Sequence changes in an antibody Fv directed at a YcxB family protein

The target is a YcxB family protein from the Bacillus subtilis group.

Target sequence (residues cited without a prefix): MQIVYRKNERLKRKRTYTINPQGIQIKFKNSDTLFQWYKVTAVTEYKRLILMKTSSSQMILIPKRFFTFENELHSFRELVTTYGQAKKLKLQS

Starting Fv (heavy chain H: and light chain L:, each numbered sequentially): VH: QVQLQESGGGLVQPRGSLKLSCAASGFTFSDDIMNWVRQAPGKGLEWVARILTKNNDYATYYADSVRDRFTISRDDSQSMLYLQMNNLKTEDTGIYYCVRLDPKTFLEYWGQGTTLTVSS VL: DIQLTQSPSSLAVSAGEKVTMNCKSSQNLSLFRFSINALAWYRQKPGQSPKLLIYWGSTRASGVPDRFTGSGSGTDFTLTISSVQAEDLAVYYCKQMRLVPTFGGGTKLEIK

The two are predicted to dock like this:
């Protein structure tokens, strides 16, 4: 599952989000970082985005439009619920 | 090195109660998802209950067959998993396995089981 | 509840033969359209506790020989043993890996 995100309005830079069993892989330029589910300490689901916080205090914004098929958002909630270690889970059911 | 030792099984009359225990060692118990799985004599496997970690507020989940009769709990300071079983039925007879799920690797580790017999 | 139906219920083969067994789910186990199948396979040898073989549909657990291959997606899954050995005498179970898991009924493998 891949998101294209424009960071700079003068430069159309692609940021690729890949969900795998271990977590969320984020590729940006030459950076390729895996944010593992078990290191996620907070998840808050808003109307149009999901905010994730890691044990290293990193914050990850995931636009909900990323989930293009109906069951994918439910699957994401399930992965975070099952394998995440988030003390604060504010998810929509 | 990972060890799971179930205990507390035995013979109980219908509508009786029994508490199973599982002692864990060789890993950081508090970081892991814990489960009970049972197997009736000569039958297949049935997942019974799951308890998440402290960071998930120890959320619990149960199979429909045991909901409201069984209570899963854990004591992280003593590395112990429990299953309180009330209003037992003959259908609850079987081997009960303690199962560790490591959320980092998704690997599972199973104990040897303890046998519960519910008979009049 | 997600129901898993395993087939065949039992089979017998000679050592060295290829074995294929199936698990069918009442619901789609692909968590995302192109990846992540929430299905695991277990082997239970006589008198022993079950052992995890395959998770996420096709990933072998640590220490599992490469003769064991998990495949399939969606609702249809297959465990293949490429060259059966005597030690593979067991009952094999599939399990869906959702938050509230369920097991299939098992496939008994006998070695002639």
């Amino acid at each position: 599952m891949q998101i294209v995100y424009r960071k700079n309005e003068r430069l159309k830079r692609k940021r690729t989000y890949t969900i795998n069993p271990q977590g969320i892989q984020i590729k940006f330029k030459n950076s390729d970082t895996l944010f593992q589910w078990y290191k996620v300490t907070a998840v808050t689901e808003y109307k149009r985005l999901i905010l994730m916080k890691t044990s290293s205090s990193q914050m990850i914004l995931i636009p909900k439009r990323f989930f293009t098929f109906e069951n994918e958002l439910h699957s994401f909630r399930e992965l975070v619920t099952t394998y995440g270690q988030a003390k604060k889970l504010k998810l929509q059911s | 090195q990972v060890q799971l030792q179930e205990s507390g099984g035995g013979l109980v009359q219908p509508r009786g109660s029994l508490k199973l225990s599982c002692a864990a060692s060789g890993f950081t118990f508090s970081d892991d998802i814990m489960n009970w799985v049972r197997q009736a004599p000569g039958k297949g496997l049935e997942w019974v209950a799951r308890i998440l970690t402290k960071n998930n507020d120890y959320a619990t989940y149960y199979a429909d067959s045991v909901r409201d009769r069984f209570t899963i709990s854990r004591d992280d300071s003593q590395s112990m998993l429990y299953l309180q079983m009330n209003n037992l039925k003959t259908e609850d007879t079987g081997i009960y396995y303690c199962v560790r799920l490591d959320p980092k690797t998704f690997l599972e580790y199973w104990g040897q089981g303890t046998t519960l017999t519910v008979s009049s | 509840d997600i129901q898993l139906t395993q087939s065949p219920s039992s089979l017998a083969v000679s050592a060295g033969e290829k074995v294929t067994m199936n698990c069918k789910s009442s619901q789609n186990l692909s968590l995302f359209r192109f990846s992540i199948n929430a299905l695991a396979w277990y082997r239970q040898k006589p008198g022993q506790s079950p052992k995890l073989l395959i998770y996420w549909g096709s990933t072998r657990a640590s220490g599992v020989p490469d003769r064991f291959t998990g495949s399939g997606s969606g609702t249809d899954f297959t465990l293949t043993i490429s060259s059966v050995q005597a030690e593979d005498l067991a009952v094999y179970y599939c399990k869906q890996m959702r938050l509230v898991p369920t097991f299939g009924g098992g496939t008994k493998l006998e070695i002639k």

All structures and outcomes described here are predictions from a structural model, and none has been verified by measurement.

1. H:Asn55→Trp/H:Leu101→Trp/H:Phe106→Met/L:Arg98→Lys is far inferior by the score to the starting Fv, which serves as the initial reference. In the reference, H:Asn55 (CDR-H2) rests on Gln85 and L:Arg98 (CDR-L3) forms a salt bridge with Glu78. In CDR-H3, H:Leu101 grazes Tyr83, and H:Phe106 lies against Pro21, Gln22 and Tyr83. The design cannot be placed reliably on the target. The bulky tryptophans may crowd the interface, but no single change can be blamed.

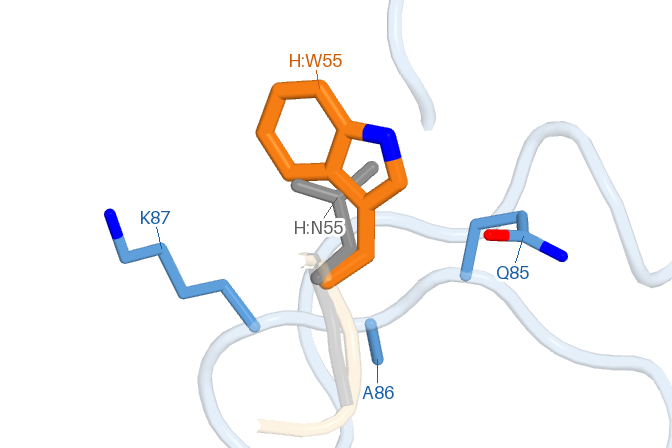
H:Asn55→Trp overlaid on the reference pose near Gln85, Ala86 and Lys87, with the old side chain gray, the new one orange and target residues blue. The close-ups each come from a single predicted structure, whose polar contacts are dashed; the text counts only contacts that most of the models share.

2. H:Ile33→Pro/L:Leu99→Pro is predicted to diminish binding greatly. H:Ile33 (CDR-H1) only brushes Thr82, whereas L:Leu99 (CDR-L3) sits against the helical residues Glu78 and Thr82 and hydrogen-bonds to Glu78 through its backbone. No dependable pose emerges with the prolines. Proline lacks an amide hydrogen and restricts the backbone, so it could remove that bond or distort either loop.

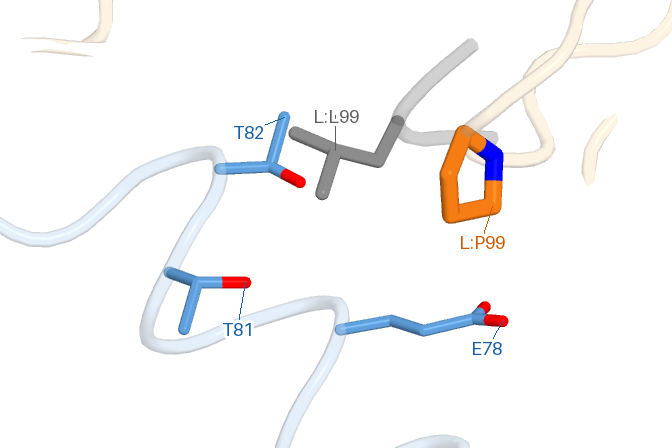
L:Leu99→Pro with target residues Glu78, Thr81 and Thr82.

3. L:Pro101→Leu is inferior to the reference by the score. Neither residue makes a persistent target contact at this CDR-L3 position, so the contacts do not explain the result. The proline may help to shape the loop that presents L:Arg98 and L:Leu99.

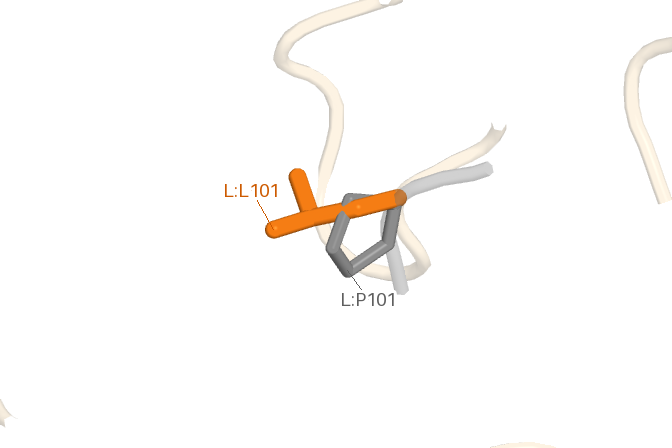
L:Pro101→Leu, with no target residue near enough to be drawn.

4. With H:Lys104→Arg/L:Leu99→Ala, predicted binding is sharply diminished. H:Lys104 (CDR-H3) lies along Tyr38 in the reference, and the altered complex is too uncertain for contacts to be assigned. Arginine keeps the positive charge, while alanine gives up most of the side chain that meets Glu78 and Thr82. The truncation is the more drastic chemically, although this design does not separate the two effects.

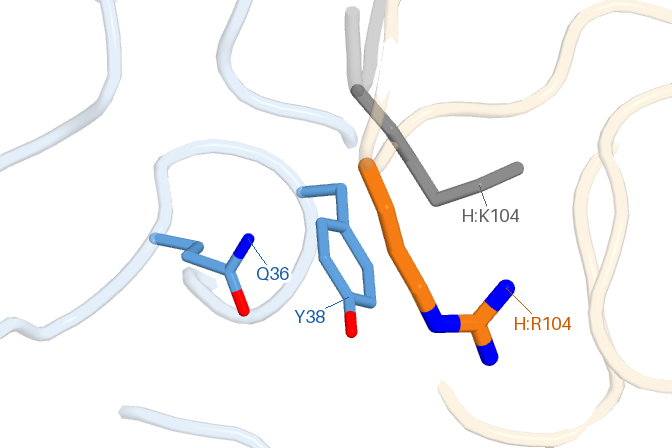
H:Lys104→Arg beside target residues Gln36 and Tyr38.

5. L:Leu99→Gly alone is far inferior by the score. Glycine leaves no side chain to cover Glu78 and Thr82, and the Fv loses its well-defined placement. Because glycine can still form a backbone hydrogen bond, the leucine probably contributes through its nonpolar bulk or by steadying the loop. The proline and alanine variants in designs 2 and 4 fit this reading.

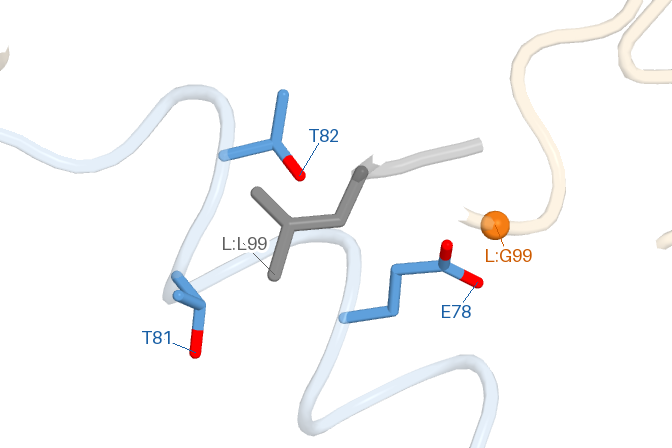
L:Leu99→Gly superimposed on the reference pose, with Glu78, Thr81 and Thr82.

6. H:Phe106→Gln is predicted to boost binding. The phenylalanine in CDR-H3 touches Pro21, Gln22 and Tyr83. Glutamine gives up Gln22, keeps Tyr83 and adds a hydrogen bond to the Pro21 backbone. Elsewhere, H:Leu101 settles onto Tyr83 and L:Ile36 onto Leu79. An amide probably suits this site because it can satisfy exposed loop backbone, which a phenyl ring cannot. This design becomes the reference.

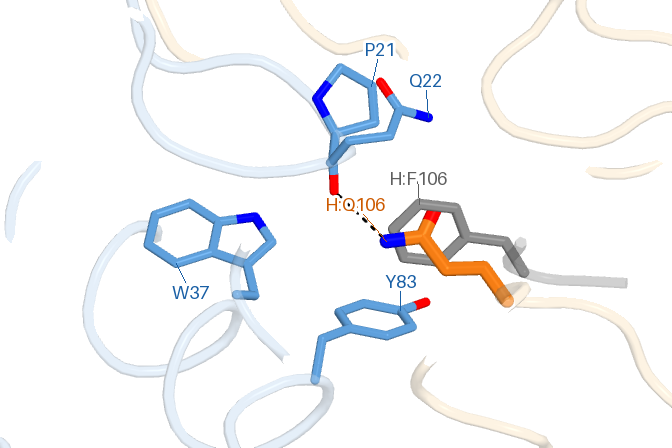
H:Phe106→Gln among target residues Pro21, Gln22, Trp37 and Tyr83.

7. H:Asn56→Lys/L:Arg98→Leu is superior by the score. H:Asn56 (CDR-H2) hydrogen-bonds to the backbone of Thr81, and lysine extends this to Thr82 and Gly84. The target helix ends here, and its free carbonyl groups should suit an ammonium group. L:Leu98 trades the Glu78 salt bridge for packing against Ser75. In addition, H:Asp57 pairs with Lys87, H:Pro103 meets Tyr38 and the H:Lys104 backbone bonds to Gln36, while H:Asn55 leaves Ala86 and Lys87 and L:Phe32 stops packing against Glu72. Neither change can be credited alone, and both enter the new reference.

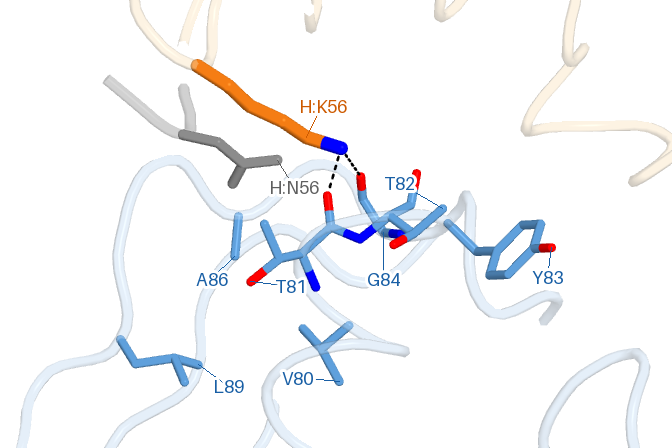
H:Asn56→Lys with surrounding target residues, including Thr81, Thr82, Tyr83 and Gly84.

8. L:Ser35→Asp/L:Trp56→Arg greatly diminishes predicted binding. L:Ser35 (CDR-L1) touches Met1 and hydrogen-bonds to its backbone, whereas aspartate scarcely reaches Gln2. L:Trp56 (CDR-L2) spans Pro21, Leu79 and Tyr83, but arginine meets only Gln22. The pose shifts, bringing H:Gln106 and L:Ala38 against Pro21 and undoing the Lys87, Tyr38 and Gln36 contacts gained in design 7. A charged side chain plausibly replaces the indole poorly on this nonpolar patch, though the aspartate may share responsibility.

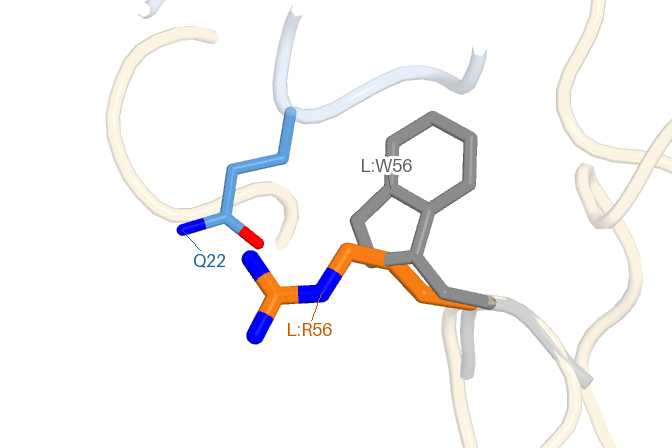
L:Trp56→Arg near target residue Gln22, with the reference Fv laid onto the new pose.

9. By the score, L:Ser30→Arg/L:Phe32→Tyr in CDR-L1 is far inferior. Arginine turns a marginal contact with Glu72 into a salt bridge. L:Phe32 nestles among Met1, Ile19, Ile62, Phe67 and Phe76, with its backbone bonded to Glu72. Of these partners, tyrosine keeps only Ile19 and Phe67, and it adds Ile3. Neighbouring loop residues lose contacts with Phe69, Glu72 and Met1. The hydroxyl may be costly in so hydrophobic a pocket, but its effect is not isolated.

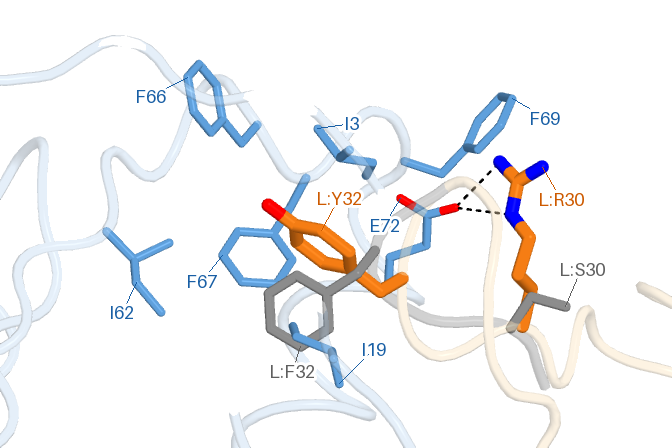
L:Ser30→Arg/L:Phe32→Tyr with target residues including Ile3, Ile19, Ile62, Phe67 and Glu72.

10. H:Leu101→Ala is predicted to diminish binding. The CDR-H3 leucine leans on Tyr83, while alanine has no lasting contact. The L:Met97 backbone gains a hydrogen bond to Tyr83 and L:Leu98 reaches Leu79, but the links from H:Asp57 to Lys87, H:Pro103 to Tyr38 and H:Lys104 to Gln36 disappear. The leucine appears both to cover the tyrosine and to help seat the heavy chain.

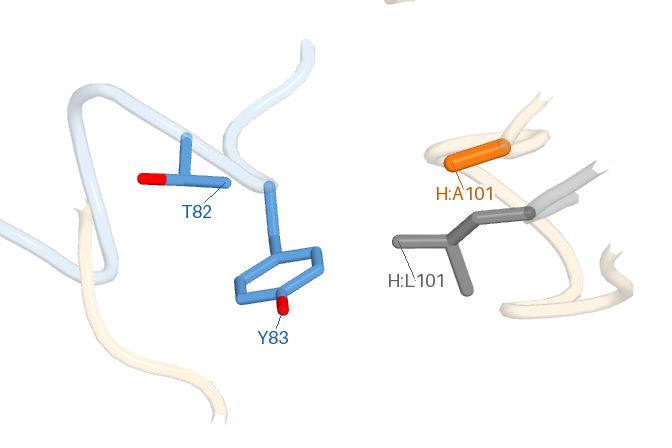
H:Leu101→Ala next to target residues Thr82 and Tyr83.

11. H:Asp31→Ser/H:Pro103→Asp/L:Phe34→Leu/L:Ile36→Glu proves far inferior by the score. In the reference, H:Asp31 (CDR-H1) skims Tyr38, and H:Pro103 (CDR-H3) contacts Tyr38 and Tyr83. In CDR-L1, L:Phe34 meets Phe69, and L:Ile36 lies against Asn20, Pro21, Trp37 and Leu79. The design yields no credible complex. Placing carboxylates on largely nonpolar surfaces is a likely cause, since they must shed water to be buried, but the individual contributions are unknown.

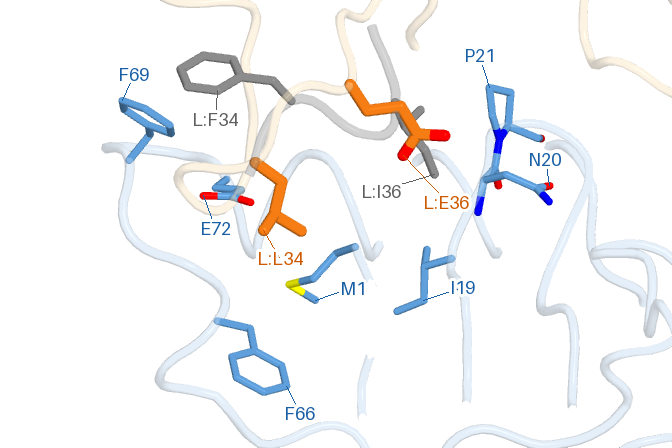
L:Phe34→Leu/L:Ile36→Glu overlaid on the reference pose near Ile19, Asn20, Pro21, Phe66 and Phe69.

12. H:Asp102→Ser leaves predicted binding essentially unchanged. Neither side chain engages the target consistently from this CDR-H3 position, which suggests that the charge is dispensable. Leu79 gains L:Leu98 as a partner and loses L:Ile36. The reference remains design 7.

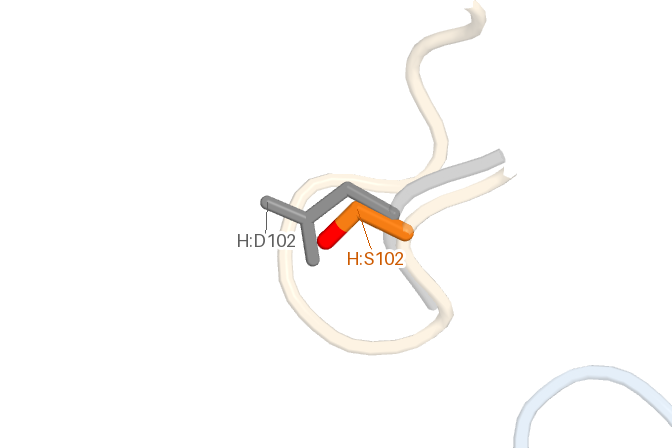
H:Asp102→Ser, with no target residue within drawing range.

13. H:Asp102→Ser/H:Glu108→Asp/L:Arg33→Ala/L:Ala38→Phe is predicted to boost binding. The two CDR-H3 positions lack stable target contacts before and after. In CDR-L1, L:Arg33 rests on Met1, whereas alanine forms a backbone-to-backbone hydrogen bond with Met1 and touches Phe66. L:Phe38 reaches Ser75 and Leu79, which L:Ala38 does not, and L:Leu31 moves from those residues to Phe67. Fuller coverage of the nonpolar surface may account for the gain, although neither light-chain change is tested alone. All four changes pass into the new reference.

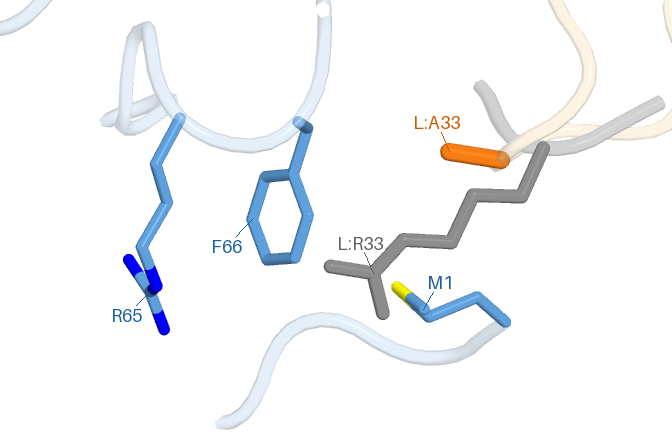
L:Arg33→Ala with target residues Met1, Arg65 and Phe66.

14. L:Asn28→Pro/L:Ser30→Glu/L:Phe34→Tyr/L:Ile36→Val, all in CDR-L1, is far inferior by the score. L:Asn28 lightly touches Phe69, Glu70 and Glu72, and L:Ser30 just reaches Glu72. L:Phe34 now lies against Ile19, Phe66 and Phe67, and L:Ile36 against Asn20, Pro21 and Leu79. The altered Fv has no trustworthy pose. A stiffened backbone, repulsion from Glu72, a buried hydroxyl and reduced packing are all possible causes.

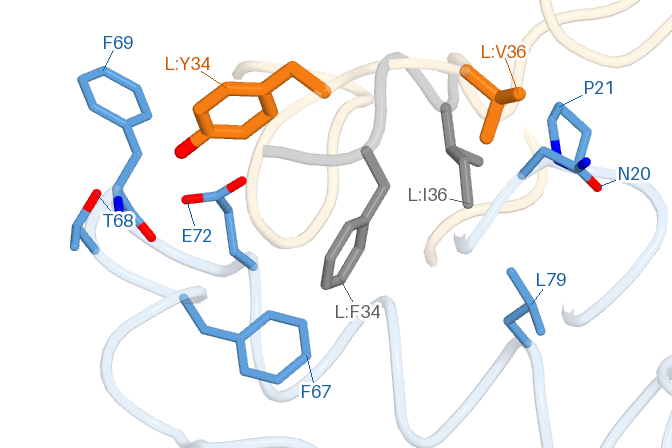
L:Phe34→Tyr/L:Ile36→Val placed on the reference pose, with target residues including Asn20, Pro21, Phe67 and Leu79.

15. L:Ala33→Val/L:Trp56→Leu is predicted to diminish binding severely. Valine contacts Phe66 and Phe67 but lacks the backbone bond to Met1. Leucine retains Pro21 while losing Leu79 and Tyr83. Hydrogen bonds from H:Lys104 to Gln36, H:Gln106 to Pro21 and L:Gln27 to Asn71 also vanish. Together with design 8, this suggests that the breadth of the indole matters as well as its hydrophobicity, though both designs carry a second change.

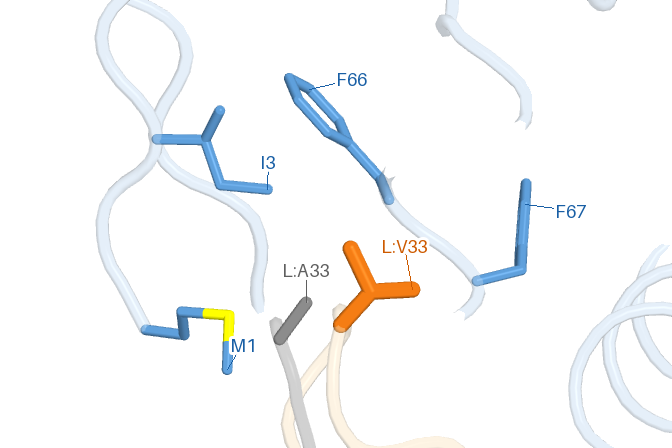
L:Ala33→Val among target residues Met1, Ile3, Phe66 and Phe67.

16. The single change L:Phe38→Tyr is far inferior by the score. The phenylalanine lies on the helix at Ser75 and Leu79, and with tyrosine the position of the Fv becomes uncertain. As the residues differ only by a hydroxyl, the ring tip probably has no room or hydrogen-bonding partner for that group. Alanine, which earlier references tolerate, makes neither demand.

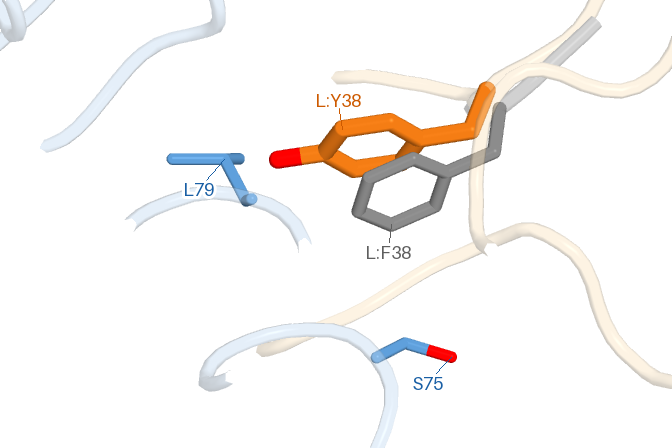
L:Phe38→Tyr superimposed on the reference pose beside Ser75 and Leu79.

17. L:Phe34→Pro/L:Phe38→Tyr strongly diminishes predicted binding. Proline removes the ring that contacts Ile19, Phe66 and Phe67, tyrosine again adds a hydroxyl near Ser75 and Leu79, and no reliable complex results. Since L:Phe38→Tyr suffices for a large loss in design 16, the cost of the proline cannot be judged.

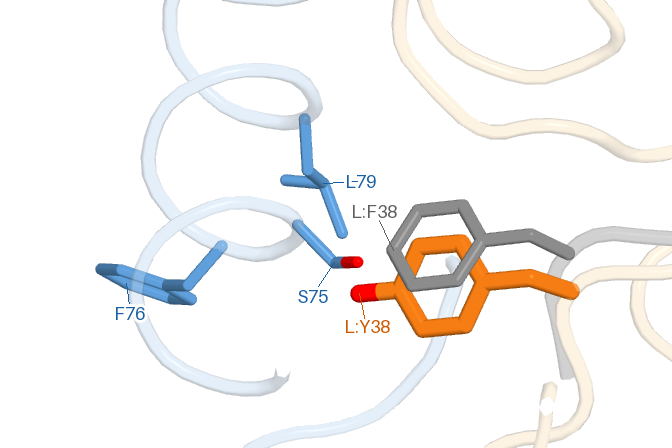
L:Phe38→Tyr overlaid on the reference pose with Ser75, Phe76 and Leu79.

Design 13 is the best overall. It is far superior to the starting Fv by the score, and its interface is predicted with confidence. It carries H:Asn56→Lys/H:Asp102→Ser/H:Phe106→Gln/H:Glu108→Asp and L:Arg33→Ala/L:Ala38→Phe/L:Arg98→Leu.

Final Fv: VH: QVQLQESGGGLVQPRGSLKLSCAASGFTFSDDIMNWVRQAPGKGLEWVARILTKNKDYATYYADSVRDRFTISRDDSQSMLYLQMNNLKTEDTGIYYCVRLSPKTQLDYWGQGTTLTVSS VL: DIQLTQSPSSLAVSAGEKVTMNCKSSQNLSLFAFSINFLAWYRQKPGQSPKLLIYWGSTRASGVPDRFTGSGSGTDFTLTISSVQAEDLAVYYCKQMLLVPTFGGGTKLEIK

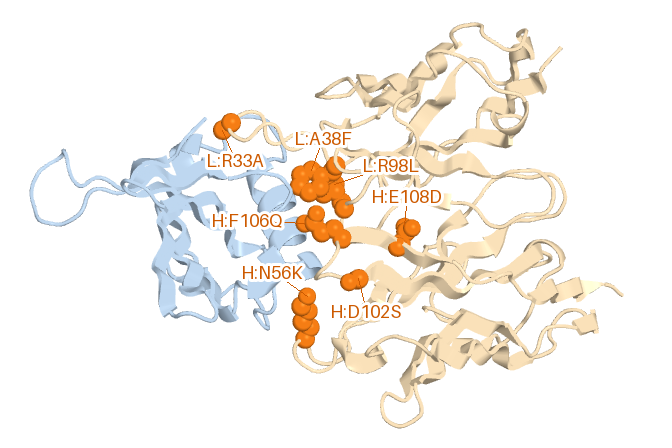
The final complex, with the target pale blue, the Fv pale orange and side chains that differ from the start shown as orange spheres.

Against this target, the predictions favor broad nonpolar coverage by the light chain. L:Leu31, L:Phe32 and L:Phe34 cover the region of Ile19, Phe66, Phe67, Phe69 and Phe76, with a small residue at L:33 bonding to the Met1 backbone. L:Ile36, L:Phe38 and the wide ring of L:Trp56 surround Leu79. L:Leu98 and L:Leu99 lie along the same helix, where the side chain of L:Leu99 appears especially important and a salt bridge to Glu78 is not required.

In the heavy chain, the predictions favor nonpolar contact with Tyr83 and Tyr38, supplied by H:Leu101, H:Pro103 and H:Lys104. Polar side chains are favored where they reach exposed target backbone, as H:Gln106 does at Pro21 and H:Lys56 does at the end of the helix.

Single changes argue against truncating L:Leu99 or H:Leu101, adding a hydroxyl to L:Phe38, and replacing L:Pro101 with leucine despite its lack of steady target contact. With less certainty, combined changes argue against charges at H:103, L:36 or L:56, a smaller side chain at L:56, tyrosine at L:32 or L:34, and new prolines in the contacting loops.